# Mutating an antibody Fv against a Bacteroides glycosyltransferase

The target is a glycosyltransferase family 2 protein from Bacteroides, possibly just one domain of it.

Target sequence: MNVPKLSVIIPFYNASQFLRRSLDSVMKQTFKDIEVILVNDGSTDNSQDIAAEYLDSSLFVMLINVKRGGGE

Starting Fv, with the heavy and light chains each numbered sequentially: VH: EVQLLESGGGLVQPGGSLRLSCAVSGITFSTSYINWVRQAPGKGLEWIGIILSRYRIQYATWAKGRFTISRDNSKNTVYLQMNSLRAEDTAVYYCARIDVRRGPGNYFDLWGQGTLVTVSS VL: DIQMTQSPSSVSASVGDRVTITCQSSPSIDNNGVSWYQQKPGKAPKLLIYEASKLQSGVPSRFSGSGSGTDFTLTISSLQPEDFATYYCGGIDNLSLVSTFGGGTKVEIK

Co-folded model of the target and the binder:
């Protein structure tokens, strides 16, 4: 069983203008045994596509949570 | 073309072990969250588990402890390790994907053809 | 874990009939995690409806999905010969991705 020393949760909602810069910064950190959980809180812009680019790295996973962020 | 291909099925004795493979091709592996689903002869679909990353794996409560899902990103392959097999584990085993890029919803949009596991003396 | 209770377990119908299949979730589930699948003997399941009501590409418009909360329905408005198959609902929790299927409904020729 592999467990990371640190799990970082990054929720985002309609963040297309700054998300890439934020995730690039996370990629540049050299922490060992880290996972980053990206939570798409119901974005309607291309934030999900931007986040998906980072999933090639084993650091990131993405979850979708539409009802909590955008029930209207 | 075949995008998800299960292999490794066959005949195994009770108490034995078997590792199944799900080879992913022609689609993006990193945005494909692979699930294992099984179907006993004449029965319904039964979800086994999903792997998002080496750290993030979910299992059905009944599968926890006997079944282990893993992935090898260099081979674009997901595995199902099955231990302490019983007759009731006889089933066709499918891999199925959730494509994390397809809208806000989660659903199994792509399935493999399945591989048969028979647990019998 | 989500429970999906699907009914009926089978239906005997004729070409042209309207067929309605229901799933009830416990607890309630986001529409985004609800899907419907068709399976013919010897074949893998095939996605018909996603996000409770959206039609998958290539699926005929006689198939429709509806519902919210705990009650979901698949409707075939005019049954065709190729629609005799087994149908399953699926429920996926959007945060954990823990999933379950309904017990299935076999649609048979009368």
């Amino acid at each position: 069983m592999n467990v990371p020393k640190l799990s970082v949760i990054i929720p985002f909602y309609n963040a297309s203008q700054f998300l890439r810069r934020s995730l690039d910064s996370v990629m540049k950190q050299t922490f060992k045994d880290i996972e980053v959980i990206l939570v798409n809180d119901g974005s309607t812009d291309n934030s999900q596509d931007i986040a998906a680019e980072y999933l090639d790295s084993s650091l990131f996973v993405m979850l979708i949570n539409v009802k909590r962020g955008g029930g209207e | 073309e075949v995008q998800l291909l299960e292999s490794g099925g066959g005949l195994v004795q009770p108490g034995g072990s078997l590792r199944l493979s799900c080879a992913v091709s022609g689609i993006t592996f990193s945005t494909s969250y692979i699930n294992w689903v099984r179907q006993a002869p004449g029965k319904g679909l039964e979800w086994i588990g999903i792997i998002l990353s080496r750290y993030r794996i979910q299992y059905a409560t009944w599968a926890k402890g006997r079944f282990t899902i893993s992935r090898d990103n260099s081979k674009n392959t997901v595995y199902l390790q099955m231990n302490s097999l019983r007759a009731e584990d006889t089933a066709v085993y499918y891999c199925a994907r959730i494509d994390v890029r397809r809208g806000p919803g989660n659903y199994f949009d792509l399935w493999g053809q399945g591989t048969l596991v028979t647990v019998s003396s | 874990d989500i429970q999906m209770t699907q009914s009926p377990s089978s239906v005997s119908a004729s070409v042209g009939d309207r067929v309605t299949i229901t799933c009830q979730s416990s607890p309630s589930i986001d529409n985004n995690g609800v899907s419907w699948y068709q399976q013919k003997p010897g074949k893998a399941p095939k996605l018909l409806i996603y996000e409770a009501s959206k039609l998958q590409s290539g699926v005929p418009s006689r198939f429709s999905g509806s519902g919210s909360g705990t009650d979901f329905t698949l409707t075939i408005s005019s049954l065709q010969p190729e629609d005799f198959a087994t149908y399953y609902c699926g429920g996926i929790d959007n945060l954990s991705l823990v999933s379950t299927f309904g017990g299935g409904t076999k649609v048979e020729i009368k």

All structures here are modeled, so read every effect on binding as a prediction rather than a measurement.

## Step 1: heavy Y55T and N106D

Do heavy Y55T and N106D make the binder less sticky toward the target?

Prediction: Yes, less sticky. The starting design remains the incumbent, our best so far.

Heavy Tyr55 in CDR-H2 rests against target Asn2, Val3, Pro4 and Glu35, while heavy Asn106 in CDR-H3 only grazes target Ile64. The variant cannot be placed reliably on the target. Threonine may be too small to replace the ring, but the new negative charge could also be responsible.

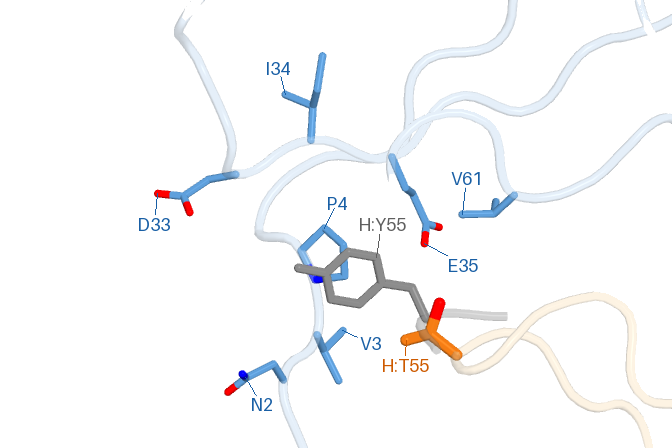
Heavy Y55T near target Asn2, Val3, Pro4 and Glu35, with the old side chain gray, the new one orange and target residues blue. Each close-up shows one of several predicted models, with close polar atoms joined by dashes; the text counts only contacts that most of the models share.

## Step 2: heavy R56Y and light L95I

Do heavy R56Y and light L95I bring stronger binding than the incumbent's?

Prediction: No, binding weakens, and both are dropped.

Heavy Arg56 in CDR-H2 forms a salt bridge with target Glu35 and leans on Ile37. Light Leu95 in CDR-L3 lies against target Asn65. No convincing bound structure emerges for the variant. Tyrosine cannot supply the charge for that salt bridge, a plausible cause, though isoleucine's different branching may matter too.

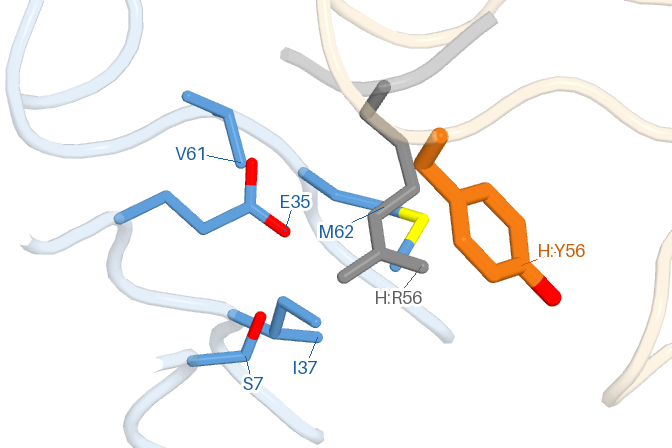
Heavy R56Y beside target Glu35, Ile37 and Val61.

## Step 3: heavy P104H and light D30S

True or false: heavy P104H with light D30S costs the binder some binding.

Prediction: False; it gains binding and becomes the incumbent.

In CDR-H3, heavy Pro104 skims target Ile64, whereas histidine also brushes Gly42, Ser43, Gln48 and Val66. In CDR-L1, light Asp30 grazes target Lys67, and serine grazes Val66 instead. The histidine's wider reach may help, but these contacts are faint and neither mutation can claim the credit alone.

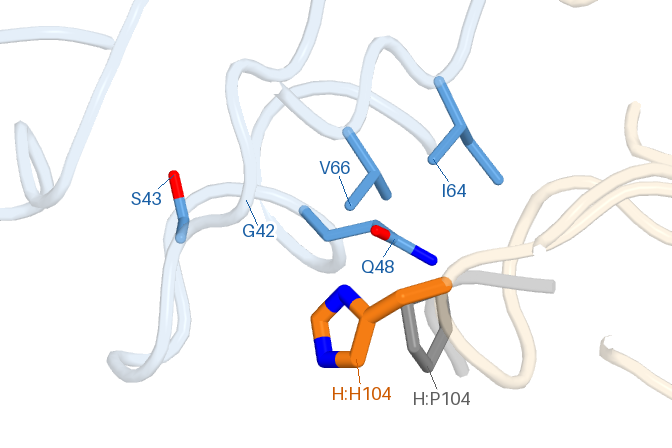
Heavy P104H among target Gly42, Ser43, Gln48, Ile64 and Val66.

## Step 4: light S53H

Does light S53H favor binding or disfavor it?

Prediction: Neither, it seems. The incumbent stays.

Light Ser53 in CDR-L2 has no lasting contact with the target. Histidine reaches target Gly71, resting on it and hydrogen-bonding to its backbone. This glycine-rich end of the chain is probably flexible, so holding it may earn little.

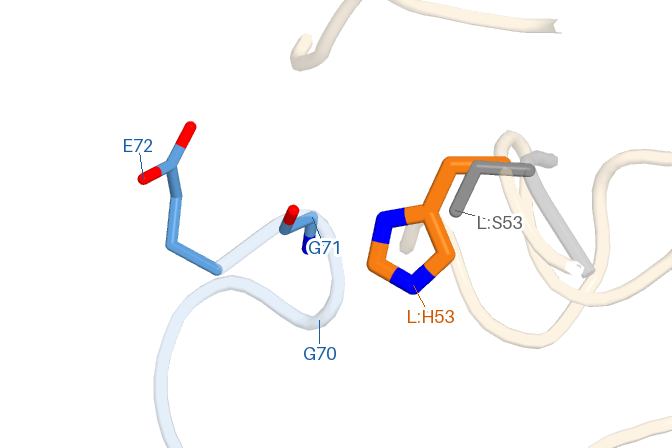
Light S53H next to target Gly70, Gly71 and Glu72.

## Step 5: heavy S53N

With heavy S53N, does the binder become less sticky?

Prediction: No, it becomes stickier, and the mutation is carried forward.

Heavy Ser53 in CDR-H2 only brushes target Glu35 and Val61. Asparagine settles against Val61 and hydrogen-bonds to the backbone of target Ser58 and Phe60. Its longer amide side chain likely reaches groups that serine cannot. Nearby, heavy Tyr55 trades target Glu35 for Ser58, and heavy Arg56 gains contact with Val61.

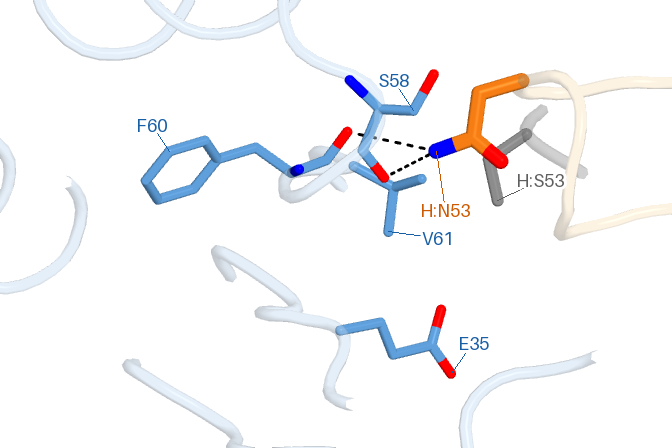
Heavy S53N with target Glu35, Ser58, Phe60 and Val61.

## Step 6: light S30L

Does light S30L produce stronger binding than the incumbent's?

Prediction: No; binding is about the same, so serine stays.

Light Ser30 grazes target Val66, and leucine merely grazes Lys67. Heavy His104 gains contact with target Gly42, but heavy Val100 loses its backbone hydrogen bond to target Gln48, and light Leu95 leaves target Asn65. The larger hydrophobic side chain apparently finds no pocket to fill.

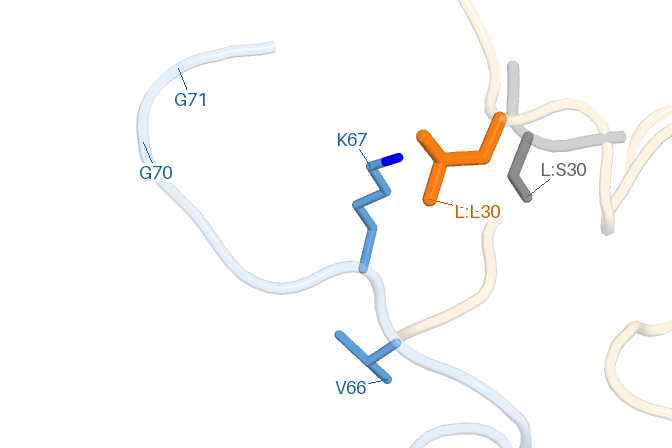
Light S30L near target Val66 and Lys67.

## Step 7: heavy S30T

True or false: heavy S30T gives up some binding.

Prediction: False; binding is roughly retained, and the incumbent stands.

Heavy Ser30 in CDR-H1 touches target Leu55 and Asp56 and hydrogen-bonds to the latter. Threonine keeps the Asp56 interactions but not the Leu55 contact, while light Asn94 comes against target Asn65. Both side chains offer a hydroxyl, which may be what this position needs.

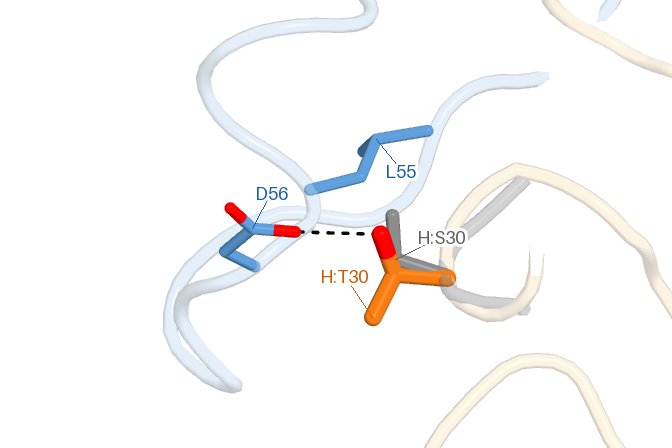
Heavy S30T beside target Leu55 and Asp56.

## Step 8: light G33S

Is light G33S favorable or unfavorable for binding?

Prediction: Favorable. This variant takes over as incumbent.

Neither glycine nor serine at this CDR-L1 position stays in touch with the target. However, light Ser30 gains a hydrogen bond to the backbone of target Val66, and light Asn94 now rests on target Asn65. Serine is less flexible than glycine, so it may help indirectly by steadying the loop.

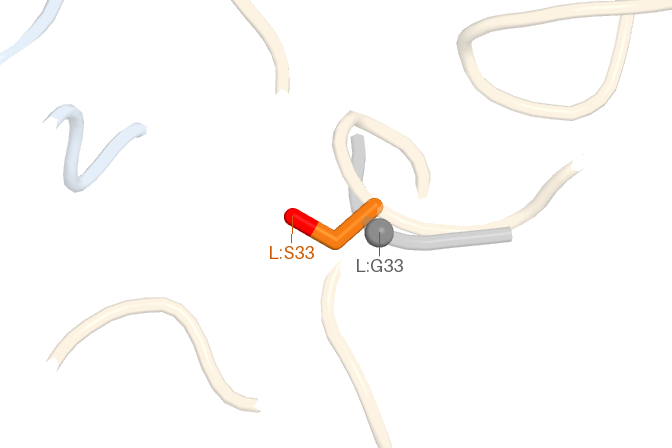
Light G33S, with no target residue close enough to draw.

## Step 9: light L97S

Does light L97S leave the binder less sticky?

Prediction: Yes, much less sticky. Leucine stays.

Light Leu97 in CDR-L3 sits against target Leu63, which serine hardly reaches. CDR-H3 contacts shift too: heavy Arg101 loses its salt bridge to target Asp49 and its contact with Ala52, and heavy Gly103 loses its backbone hydrogen bond to target Gln48.

Heavy Val100 gains contact with target Ile64, and heavy Arg102 hydrogen-bonds to the backbone of target Thr44 and Asp45, evidently without compensating. The leucine pair looks like a hydrophobic anchor.

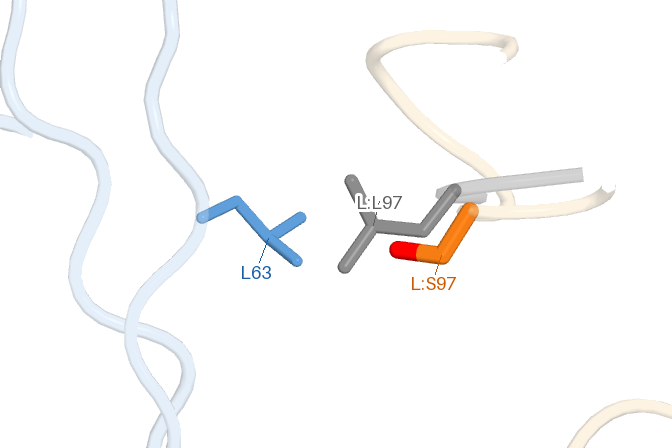
Light L97S facing target Leu63.

## Step 10: heavy Y55I and R101E

Do heavy Y55I and R101E strengthen binding over the incumbent?

Prediction: No, binding weakens sharply, and neither is kept.

In the incumbent, heavy Tyr55 covers target Met1, Pro4 and Ser58. Heavy Arg101 in CDR-H3 forms a salt bridge with target Asp49, touches Ala52 and hydrogen-bonds through its backbone to Gln48. The variant has no dependable binding position. Glutamate could repel Asp49, and isoleucine lacks tyrosine's broad face; either or both may be responsible.

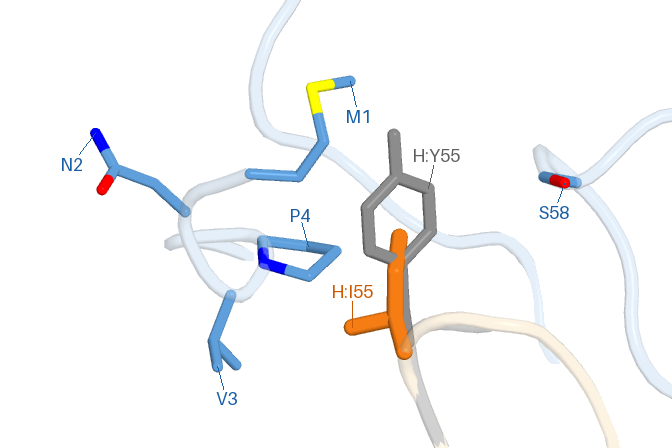
Heavy Y55I, laid onto the earlier design's pose, near target Met1, Pro4 and Ser58.

## Step 11: heavy I34M and R56Y

True or false: heavy I34M with R56Y costs the binder some binding.

Prediction: True, a great deal is lost. The incumbent holds.

Heavy Ile34 in CDR-H1 makes no steady target contact, while heavy Arg56 pairs with target Glu35 and touches Val61. As in step 2, a variant carrying R56Y finds no trustworthy fit. That points toward the salt bridge, although R56Y is never tested alone.

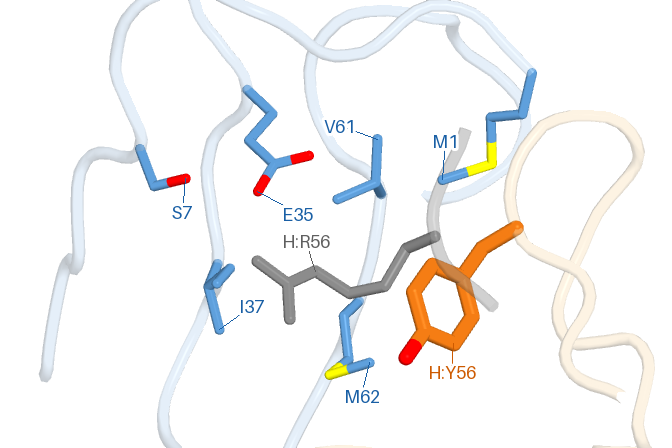
Heavy R56Y near target Glu35, Ile37 and Val61.

## Step 12: light D93E and V98R

Do light D93E and V98R favor binding or disfavor it?

Prediction: They favor it, and both join the incumbent.

Neither CDR-L3 position holds a target contact before or after. Elsewhere, light Asn94 gives up lying against target Asn65 and gains a hydrogen bond to the Val66 backbone. Light Ser30 settles on target Val66, and heavy Tyr33 on target Val61. Hydrogen bonds from the heavy Gly103 backbone to target Gln48, and from heavy Asn106 to the target Ile64 backbone, disappear.

The loop may be reshaped, but this mixed exchange does not clearly explain the gain.

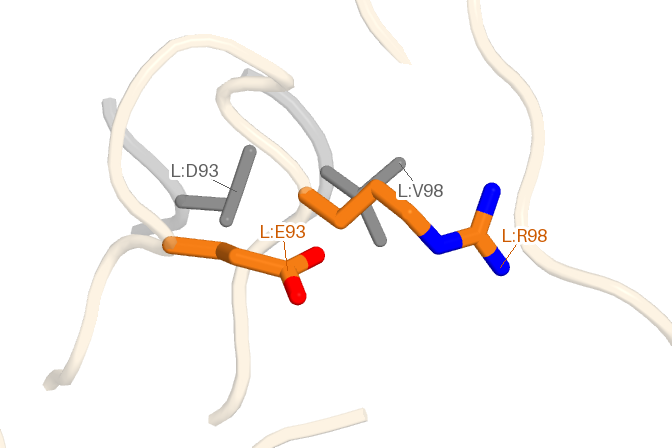
Light D93E and V98R, with no target residue near enough to draw.

## Step 13: light N94H

Is the light N94H variant less sticky toward the target?

Prediction: Yes, less sticky, so asparagine stays.

Light Asn94 in CDR-L3 touches target Val66 and hydrogen-bonds to its backbone and to Asn65. Histidine lies against Val66 and Lys67 without those bonds, and light Leu95 loses contact with target Asn65. The compact amide seems to match these polar groups better than a ring does.

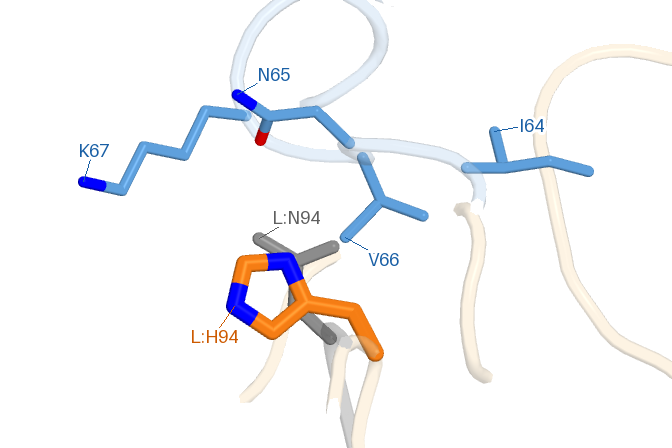
Light N94H along target Asn65, Val66 and Lys67.

## Step 14: heavy V100T and R102Y

Do heavy V100T and R102Y bring stronger binding than the incumbent's?

Prediction: No, binding is far weaker, and both are discarded.

In CDR-H3, heavy Val100 rests on target Met62 and hydrogen-bonds through its backbone to Gln48. Heavy Arg102 only skims target Gln48 and Ile64. How the variant would sit is unresolved. Threonine's hydroxyl may suit the greasy methionine poorly, or losing a positive charge near target Asp45 and Asp49 may hurt.

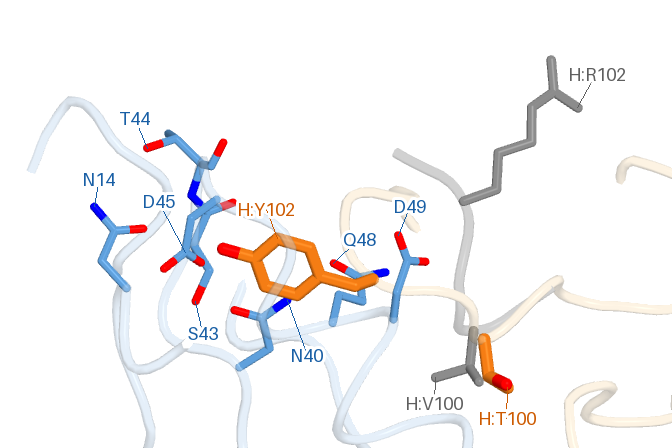
Heavy V100T and R102Y, laid onto the earlier design's pose, near target Asp45, Gln48 and Asp49.

## Step 15: heavy Y33L

True or false: heavy Y33L sacrifices some binding.

Prediction: True, and the loss is large. Tyrosine stays.

Heavy Tyr33 in CDR-H1 lies across target Val61 and Met62 and hydrogen-bonds to the Met62 backbone. With leucine, no credible complex emerges. This single mutation removes both ring and hydroxyl, suggesting that hydrophobicity alone is not enough here.

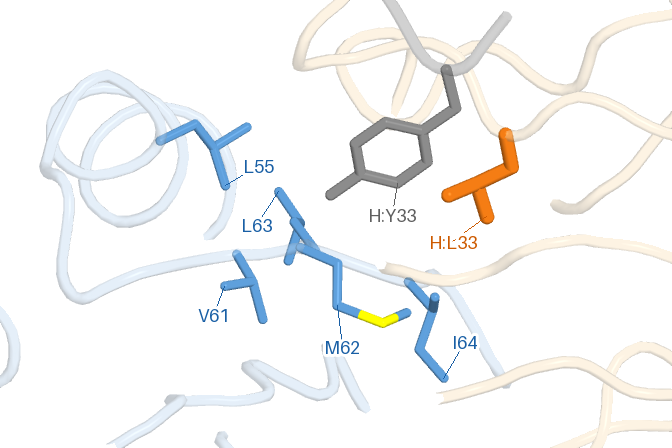
Heavy Y33L beside target Val61, Met62 and Leu63.

## The final design

The best design comes from step 12 and carries heavy S53N and P104H with light D30S, G33S, D93E and V98R. It is predicted to bind far better than the start, with moderate confidence in its modeled interface.

Final sequence: VH: EVQLLESGGGLVQPGGSLRLSCAVSGITFSTSYINWVRQAPGKGLEWIGIILNRYRIQYATWAKGRFTISRDNSKNTVYLQMNSLRAEDTAVYYCARIDVRRGHGNYFDLWGQGTLVTVSS VL: DIQMTQSPSSVSASVGDRVTITCQSSPSISNNSVSWYQQKPGKAPKLLIYEASKLQSGVPSRFSGSGSGTDFTLTISSLQPEDFATYYCGGIENLSLRSTFGGGTKVEIK

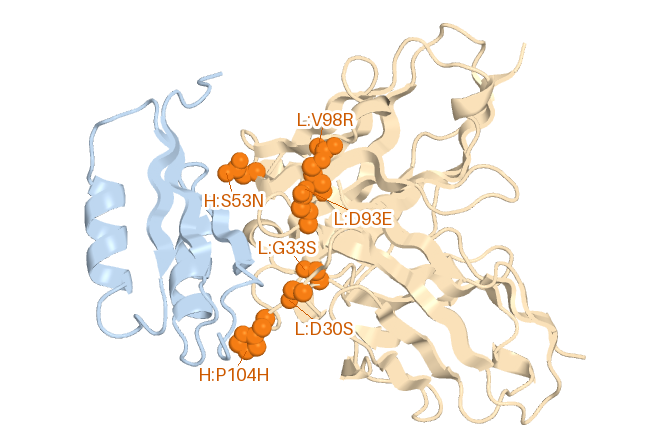
The final complex, with the target pale blue, the binder pale orange and side chains that differ from the start as orange spheres.

## What this target wants

The predictions favor a binder that follows the target from Ser58 to Val66, combining hydrophobic contact with hydrogen bonds to the backbone. Single mutations support tyrosine at heavy 33 against target Val61 and Met62, leucine at light 97 against target Leu63, and asparagine at heavy 53 and light 94. Serine or threonine serves at heavy 30, beside target Asp56, and serine at light 33 appears to help indirectly.

Paired mutations give less certain support for keeping heavy Tyr55 over the target's N-terminus, heavy Arg56 at target Glu35, and heavy Val100 and Arg101 near target Met62 and Gln48.

The predictions argue against shrinking the aromatic and hydrophobic anchors, replacing light Asn94 with histidine, or removing positive charge near the target's acidic residues. Reaching for the target's glycine-rich tail brings no predicted gain.